Designing an antibody against a Microviridae nonstructural protein

We start with an antibody Fv, a heavy and a light variable domain, sitting against a nonstructural protein from Microviridae sp., possibly a single domain of it. Nothing here is measured: every structure and every effect on binding is a computational prediction.

The target sequence is: MKYVYSVFDKKAGVYCTPFVSHSDATATRDFRQAVNDPSTQVCKYASDFELFCLGAWDEDVGSLQPTASPVFVVNGMSLQEAS

The starting design is: VH: QVQLVQSGAEVKKPGSSVKVSCKASGGSSSDDDFSWVRQAPGQGLEWMGGIILFVDLTNYAQKFQGRVTITADESTSTAYMELSSLRSEDTAVYYCARWDDDTRYGALDVWGKGTTVTVSS VL: QSVLTQPPSVSAAPGQKVTISCSGSSSNSNFFAVSWYQQLPGTAPKLLIYDNKKRASGIPDRFSGSKSGTSATLGITGLQTGDEADYYCGTNAPSSLGGVVFGGGTKLTVL

In silico complex, binder last:
């Protein structure tokens, strides 16, 4: 079982292209990397970006099961490393 | 093989606090997530909260919000659960547990032996 | 808020088969994966089944799991007196940070 995530852009009012990850922890690790990458808008405006879980991917049967609504995981500002 | 070693039994008075420790040994630190589950006498399992060490994020069940604090020391692979304002209904066995080594969430494959906390006057 | 419903008890004779059900609602925590735990008297829970049907390491194949919609089933064949225990279903909530919703538990008696 894997899970589907997206980053919500609060200023644009849209969810970015979704991605699959093994867990909230691995999705958060990837999001934290983007938050601390100076070349990204996520780094520049970290508080405007939020990680959400959208559903589950059952890789054994090819089934996608969405959540009833997107489930908040973490705000980008919480993942910023001190500079 | 990961093993979870919990601190010993405690007897507490109402209104006090308890802090239970859970040390991981013999395993990989790549799965630095801990859950705390309690079981009152004759009752079922109740998830209290968890922590993801690598990002220092915690999540608490609403029932325990404001009374429970979960912390961890990554250098010693030890998690802590502190429950404050203890009442007689907090008498229970407190388990720590982790996800299995396949990095799957929601399946608790490694459990501590439990720590009995008795709250009595 | 979300509750997984299990029968409070089941019983069967040694050598027989038993099933234990776990039901969620379509609006909650049963979206993803069901796990099953065995708790022998006086011991910590032990993982039997994860991801609906996969056996944990060292679990014999007489333990099986299945899931259909918002309903899951633990099957135990060749019942032994040592199988007398409490059995819990659990699911990871779609919430962050590994929240787990447990069923109320089922006491299995081997007569």
């Amino acid at each position: 079982m894997k899970y589907v995530y997206s980053v919500f852009d609060k200023k644009a009012g849209v969810y970015c292209t979704p991605f699959v990850s093994h867990s909230d922890a691995t999705a958060t690790r990837d999001f934290r990397q983007a938050v601390n990458d100076p070349s990204t808008q996520v780094c520049k405006y970290a508080s405007d970006f939020e990680l959400f879980c959208l559903g589950a991917w059952d890789e054994d049967v090819g089934s996608l099961q969405p959540t009833a609504s997107p489930v908040f995981v973490v705000n980008g500002m919480s993942l910023q490393e001190a500079s | 093989q990961v093993q979870l070693v919990q601190s010993g039994a405690e007897v507490k008075k109402p209104g006090s606090s308890v802090k239970v420790s859970c040390k991981a040994s013999g395993g990989s630190s790549s799965d630095d997530d801990f859950s705390w589950v309690r079981q009152a006498p004759g009752q079922g399992l109740e998830w209290m909260g968890g922590i993801i060490l690598f990002v220092d994020l915690t999540n608490y069940a609403q029932k325990f919000q404001g009374r429970v604090t979960i912390t961890a020391d990554e250098s010693t692979s030890t998690a802590y659960m502190e429950l404050s304002s203890l009442r007689s209904e907090d008498t229970a066995v407190y388990y720590c547990a982790r996800w299995d080594d396949d990095t799957r969430y929601g399946a608790l494959d490694v459990w501590g032996k439990g720590t009995t906390v008795t709250v009595s006057s | 808020q979300s509750v997984l419903t299990q029968p409070p008890s089941v019983s069967a004779a040694p050598g027989q088969k038993v099933t234990i059900s776990c039901s969620g609602s379509s609006s909650n925590s049963n979206f993803f994966a069901v796990s099953w735990y065995q708790q022998l008297p006086g011991t910590a829970p032990k993982l039997l089944i994860y991801d609906n049907k996969k056996r944990a390491s060292g679990i014999p194949d007489r333990f099986s799991g299945s899931k259909s919609g918002t309903s899951a089933t633990l099957g135990i064949t060749g019942l032994q007196t040592g199988d007398e225990a409490d059995y819990y279903c659990g699911t990871n909530a779609p919430s962050s940070l590994g929240g787990v919703v447990f069923g109320g538990g089922t006491k299995l008696t081997v007569l």

Residues are numbered sequentially along each chain. Heavy CDR-H2 lies along a target helix, with Ile52 on target Ala25, Phe54 on target Arg29 and Arg32, and Val55 on target Thr28 and Arg32. The light chain covers target strands, with Phe32 against target Tyr3 and Ala56 and Pro94 against target Val71, while light Asp51 hydrogen-bonds to the backbone of target Met1. This design is our running best as we begin.

Can you tell me whether a variant with heavy Leu57→Ile and Tyr105→Gly and light Phe32→Trp and Asn92→Leu gains or loses affinity? Neither, by prediction, so the running best stays. Heavy residue 57 trades target Val74 for Leu79, and heavy Gly105 gives up the tyrosine's packing on target Ser23 and Asp24. In the light chain, the larger ring of Trp32 also reaches target Cys53, while Leu92 only grazes target Tyr3. These changes may cancel, or each may matter little.

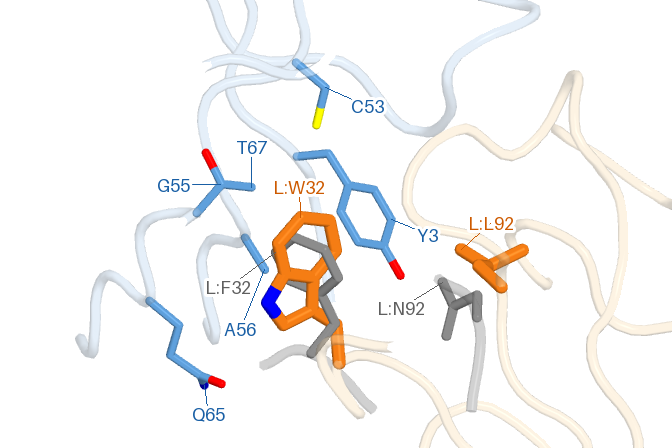
Light Phe32→Trp and Asn92→Leu near target Tyr3, Cys53 and Ala56, with old side chains gray, new ones orange and target residues blue. The close-ups each come from a single predicted structure, whose polar contacts are dashed; the description keeps to bonds found in a majority of the models.

Following heavy Ile52→Ala and light Phe32→Leu, Asp51→Phe and Ser95→Asn, how does the binder compare with the running best? It is predicted to bind worse, and we discard it. No reliable pose emerges, so we can reason only from the old contacts. The mutations shrink the side chain on target Ala25, remove the ring on target Tyr3 and replace the polar partner of target Met1. Any of these could contribute.

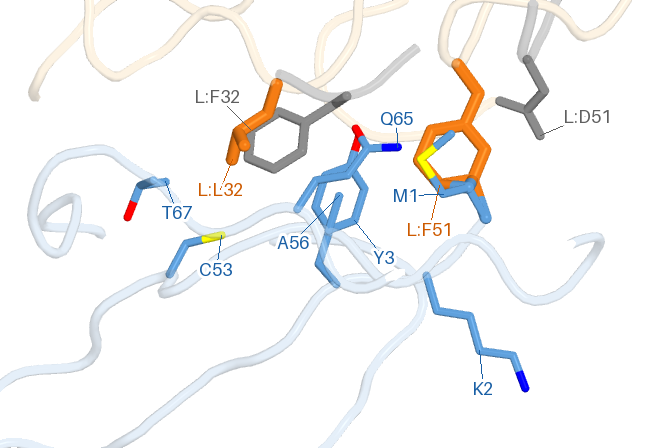
Light Phe32→Leu and Asp51→Phe near target Met1, Tyr3 and Ala56.

Is light Ala33→Ile worth making on its own? Probably not; binding is predicted to fall, and we keep the alanine. This CDR-L1 residue has no steady target contact, and the variant's placement is uncertain. A branched side chain may crowd the loop that holds light Phe32, but that is an inference.

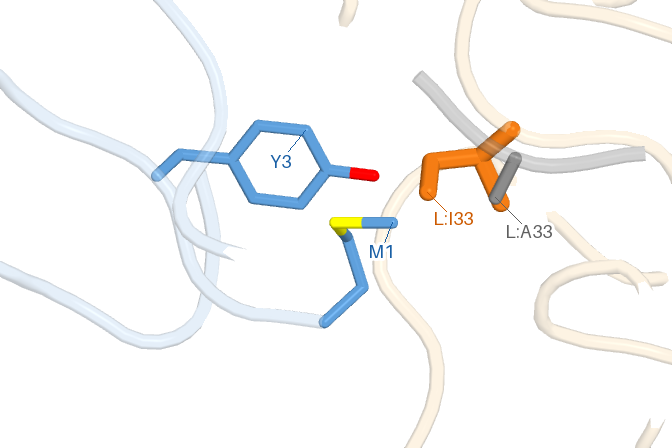
Light Ala33→Ile near target Met1 and Tyr3, with the variant laid onto the earlier design's pose.

Would you expect light Phe32→Trp alone to gain or lose affinity? Neither gain nor loss is predicted, and phenylalanine stays. Tryptophan keeps the packing on target Tyr3, Gly55, Ala56 and Thr67 and adds Cys53. This patch seems to accept either aromatic ring, so an extra contact need not bring extra affinity.

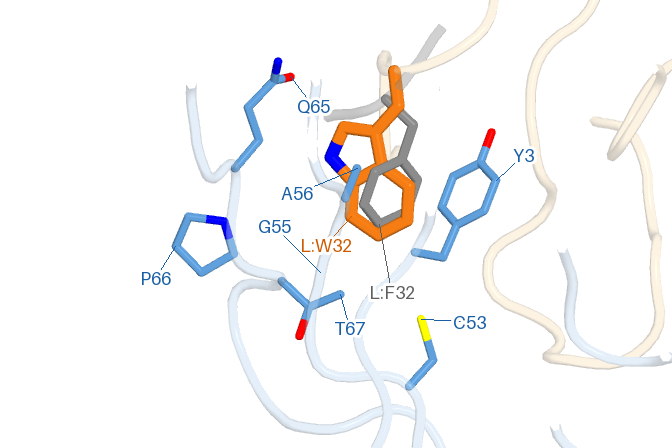
Light Phe32→Trp beside target Tyr3, Cys53, Gly55, Ala56 and Thr67.

How does the binder compare after heavy Leu57→Phe and light Lys54→Ile, Ser95→Ala and Leu97→Ile? Its predicted binding is far worse, so none is kept. Heavy Leu57 packs on target Val74 in the running best, where a rigid ring might fit poorly. The light residues only brush the target, Lys54 at Asp60 and the other two around Asp24. Without a dependable pose for the variant, we cannot assign the blame.

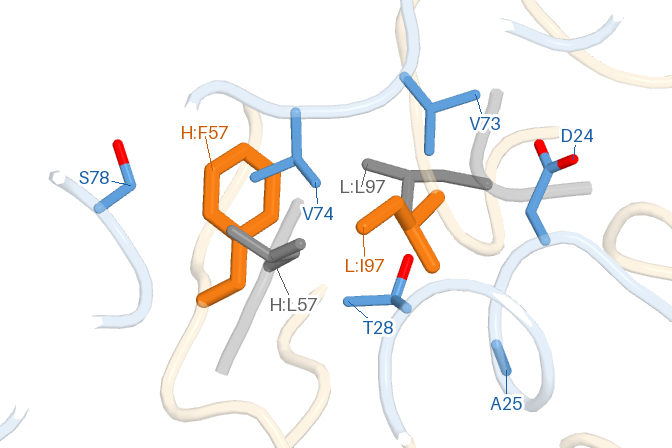
Light Leu97→Ile and heavy Leu57→Phe near target Asp24, Val73 and Val74.

Now consider heavy Thr103→Ile, in CDR-H3. Is it worth it? Probably not, since weaker binding is expected, and we leave it behind. The threonine only skims target His22 and Ser23, and the variant finds no convincing pose. Perhaps this polar edge is a poor place for a purely hydrocarbon side chain.

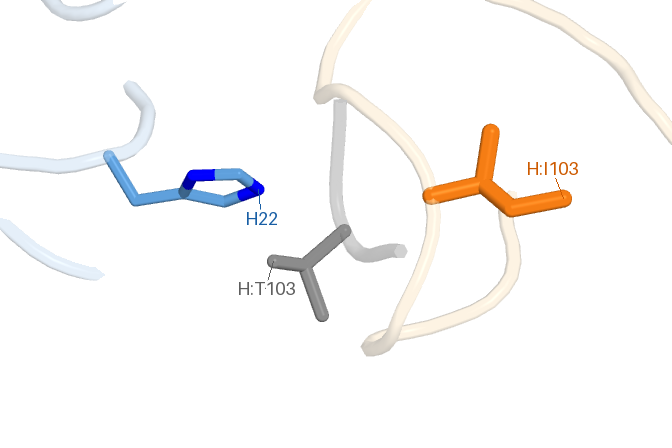
Heavy Thr103→Ile near target His22.

Who can say whether light Phe31→Asp gains or loses affinity? It is predicted to lose, so phenylalanine remains. The ring makes no steady target contact and the variant cannot be placed with confidence, so contacts do not explain this. The ring may support CDR-L1, or the new charge may be unwelcome.

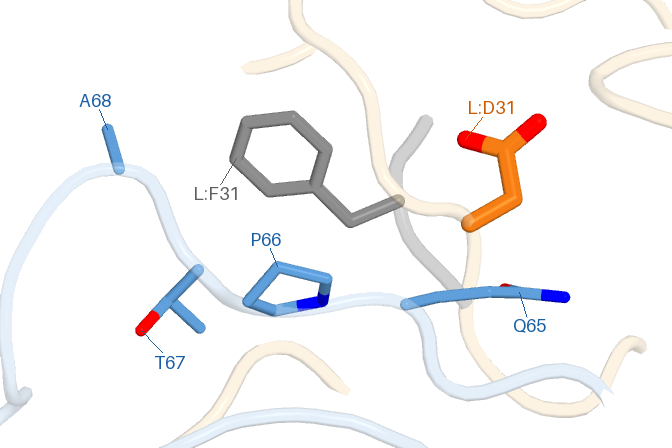
Light Phe31→Asp near target Gln65, Pro66 and Thr67.

Following light Phe31→Val, Phe32→Asn, Asp51→Asn and Leu97→Lys, where does the binder stand? Modelled binding is far worse than in the running best, which stays. Again there is no trustworthy pose. CDR-L1 loses both rings, including the one on target Tyr3, the partner of target Met1 loses its charge, and a lysine arrives near target Asp24. Lost aromatic packing is a plausible cause, though it is not isolated here.

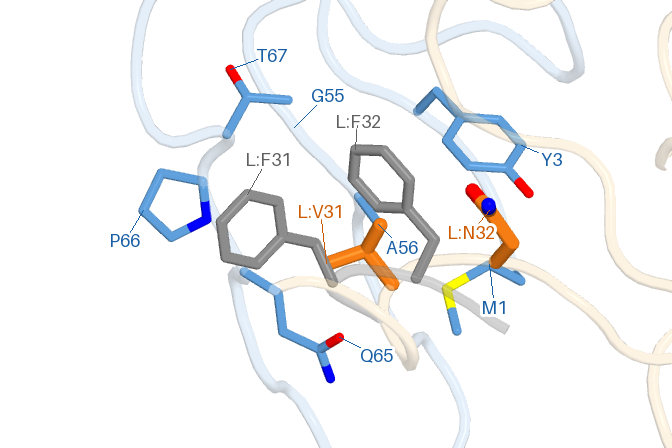
Light Phe32→Asn and Phe31→Val near target Tyr3, Ala56 and Thr67.

What about heavy Tyr105→Gln: is that worthwhile? Not for binding; no real change is expected, and we retain the tyrosine. Its packing on target Ser23 and Asp24 disappears, and glutamine finds no steady partner. Together with the earlier glycine here, this suggests that the ring contributes little to the starting design.

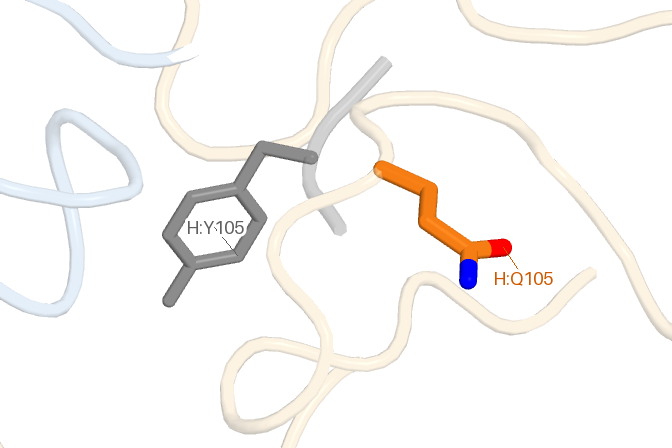
Heavy Tyr105→Gln, with the old binder laid onto the new pose and no target residue close enough to be drawn.

Does a variant with heavy Ile52→Phe and Phe54→Tyr and light Phe31→Trp and Leu97→Gln gain or lose affinity? It is predicted to stay about level, and the running best is unchanged. Heavy Phe52 loses the contact with target Ala25. Heavy Tyr54 still packs on target Arg29 and Arg32, as aromatic rings often do with arginine, but lacks the backbone hydrogen bond to Arg32. Light Trp31 stays off the target, while light Gln97 hydrogen-bonds to the backbone of target Val73, perhaps offsetting the losses.

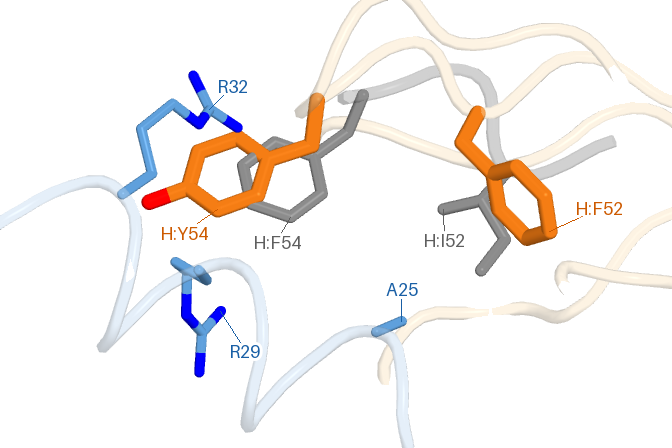
Heavy Phe54→Tyr and Ile52→Phe near target Ala25, Arg29 and Arg32.

Following light Ser95→Gly, how does the binder compare? It is predicted to bind far better, and becomes the running best. The serine, in CDR-L3, only grazes target Asp24 and Val71, whereas glycine makes a backbone hydrogen bond to Asp24, at the start of the helix. Light Asn30 also gains packing on target Thr67, though heavy Phe54 loses its hydrogen bond to target Arg32. Glycine has no side chain and allows unusual backbone angles, which probably lets the loop settle against the aspartate. Asparagine and alanine, tried here in combinations, lack that freedom.

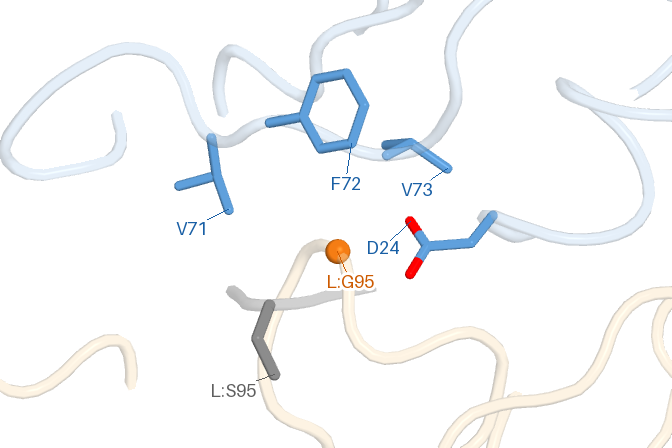
Light Ser95→Gly beside target Asp24, Val71, Phe72 and Val73.

Would it pay to add heavy Asp101→Asn and Tyr105→Arg and light Ala33→Gly and Ser96→Tyr? Probably not; a large fall in binding is predicted, and we drop them. Heavy Asn101 gains a hydrogen bond to target Ser23 and packing on Ala25, and light Tyr96 preserves the serine's backbone bond to target Asp24. But heavy Arg105 and light Gly33 make only glancing contact, and light Asn30 and Pro94 come off target Thr67 and Cys53. The light chain may be seated less well, though no single mutation can be blamed.

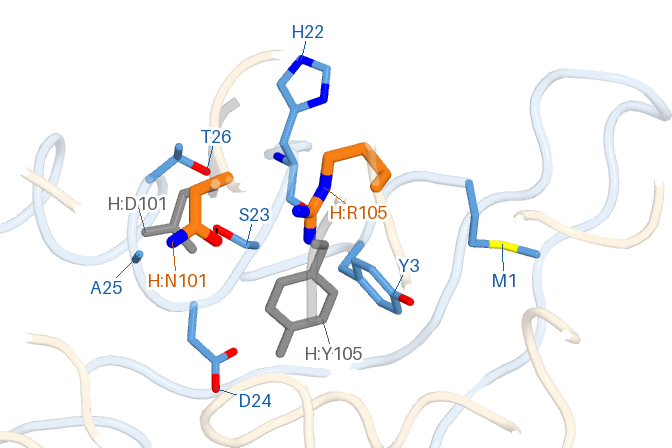
Heavy Tyr105→Arg and Asp101→Asn near target Tyr3, Ser23, Asp24 and Ala25.

Can you tell me whether heavy Ile52→Leu, Thr103→Glu and Arg104→Tyr with light Ala93→Leu gain or lose affinity? They gain predicted affinity, and all four enter the running best. Heavy Leu52 packs on target Ala25 as isoleucine does, heavy residues 103 and 104 have no steady contact before or after, and light residue 93 still just brushes target Asp24. Elsewhere, light Ala33 now packs on target Met1, and heavy Tyr105 leaves target Ser23. These contacts do not clearly explain the gain, so the credit goes to the set.

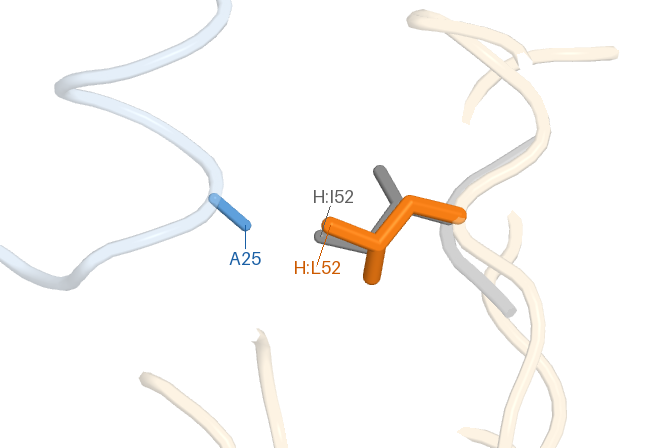
Heavy Ile52→Leu beside target Ala25.

How does the binder compare following heavy Asp101→Thr? It is predicted to bind comparably, and aspartate stays. Threonine turns slight contact with target Ala25, Thr26 and Arg29 into packing on the first two. That closer fit may be offset by losing a negative charge near the arginine.

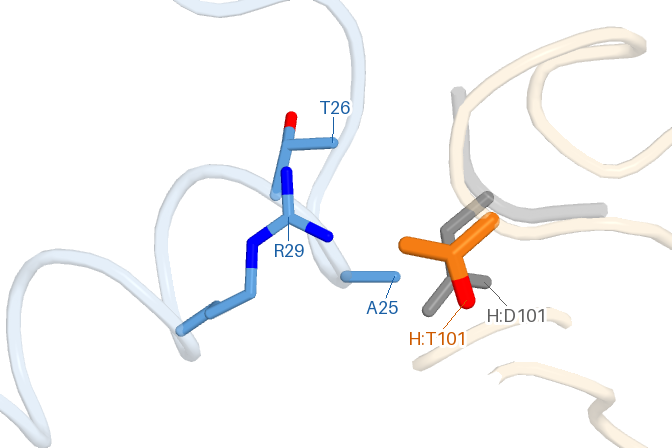
Heavy Asp101→Thr near target Ala25, Thr26 and Arg29.

Are heavy Val55→Trp and light Asp51→Tyr, Ser96→His and Leu97→His worth making? Probably not; binding is predicted to fall sharply, and the running best stands. Heavy Trp55 adds target Arg29 to the valine's contacts, and light Tyr51 and His96 keep their hydrogen bonds. However, the pose shifts, heavy Phe54 leaves that arginine, and heavy Asp102 loses its salt bridge to it. Light His97 gives up both the backbone bond to target Asp24 and the packing on target Val73. The tryptophan may displace better partners of Arg29, but the other mutations could matter too.

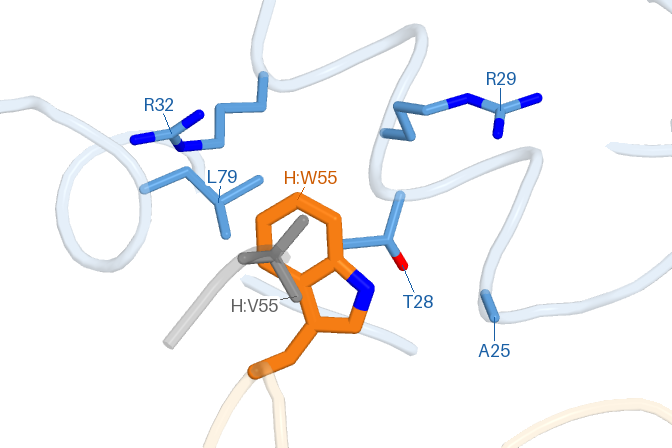
Heavy Val55→Trp near target Thr28, Arg29, Arg32 and Leu79.

The best design overall carries light Ser95→Gly and Ala93→Leu with heavy Ile52→Leu, Thr103→Glu and Arg104→Tyr. It is predicted to bind far better than the start, with moderate confidence in the modelled interface.

Its sequence is: VH: QVQLVQSGAEVKKPGSSVKVSCKASGGSSSDDDFSWVRQAPGQGLEWMGGILLFVDLTNYAQKFQGRVTITADESTSTAYMELSSLRSEDTAVYYCARWDDDEYYGALDVWGKGTTVTVSS VL: QSVLTQPPSVSAAPGQKVTISCSGSSSNSNFFAVSWYQQLPGTAPKLLIYDNKKRASGIPDRFSGSKSGTSATLGITGLQTGDEADYYCGTNLPGSLGGVVFGGGTKLTVL

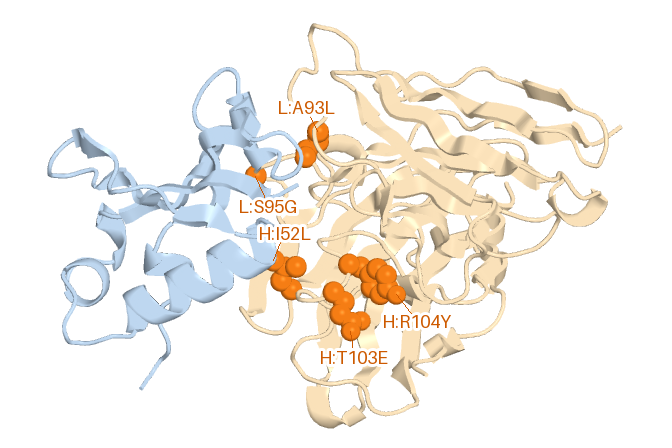
The final complex, with the target pale blue, the binder pale orange and side chains that differ from the start as orange spheres.

So what does this target want? Above all, the predictions favor glycine at light 95, in a loop where the backbone of light 95, 96 and 97 bonds to target Asp24 and light Leu97 packs on target Val73. Along the target helix, the favored design places aliphatic side chains at heavy 52 and 55, against Ala25 and Thr28, and meets target Arg29 with the ring of heavy Phe54 and the charge of heavy Asp102. On the light side, it uses an aromatic residue at 32 against target Tyr3 and Ala56, small Ala33 and polar Asp51 at target Met1, and Lys53 in a salt bridge with target Asp60.

The predictions argue against isoleucine at light 33 or heavy 103 and aspartate at light 31, each tested alone. Less certainly, because the evidence comes from combinations, they discourage removing the ring at light 32 or adding bulk at heavy 55. Extra contacts alone, as with light Trp32 or heavy Thr101, bring no predicted gain.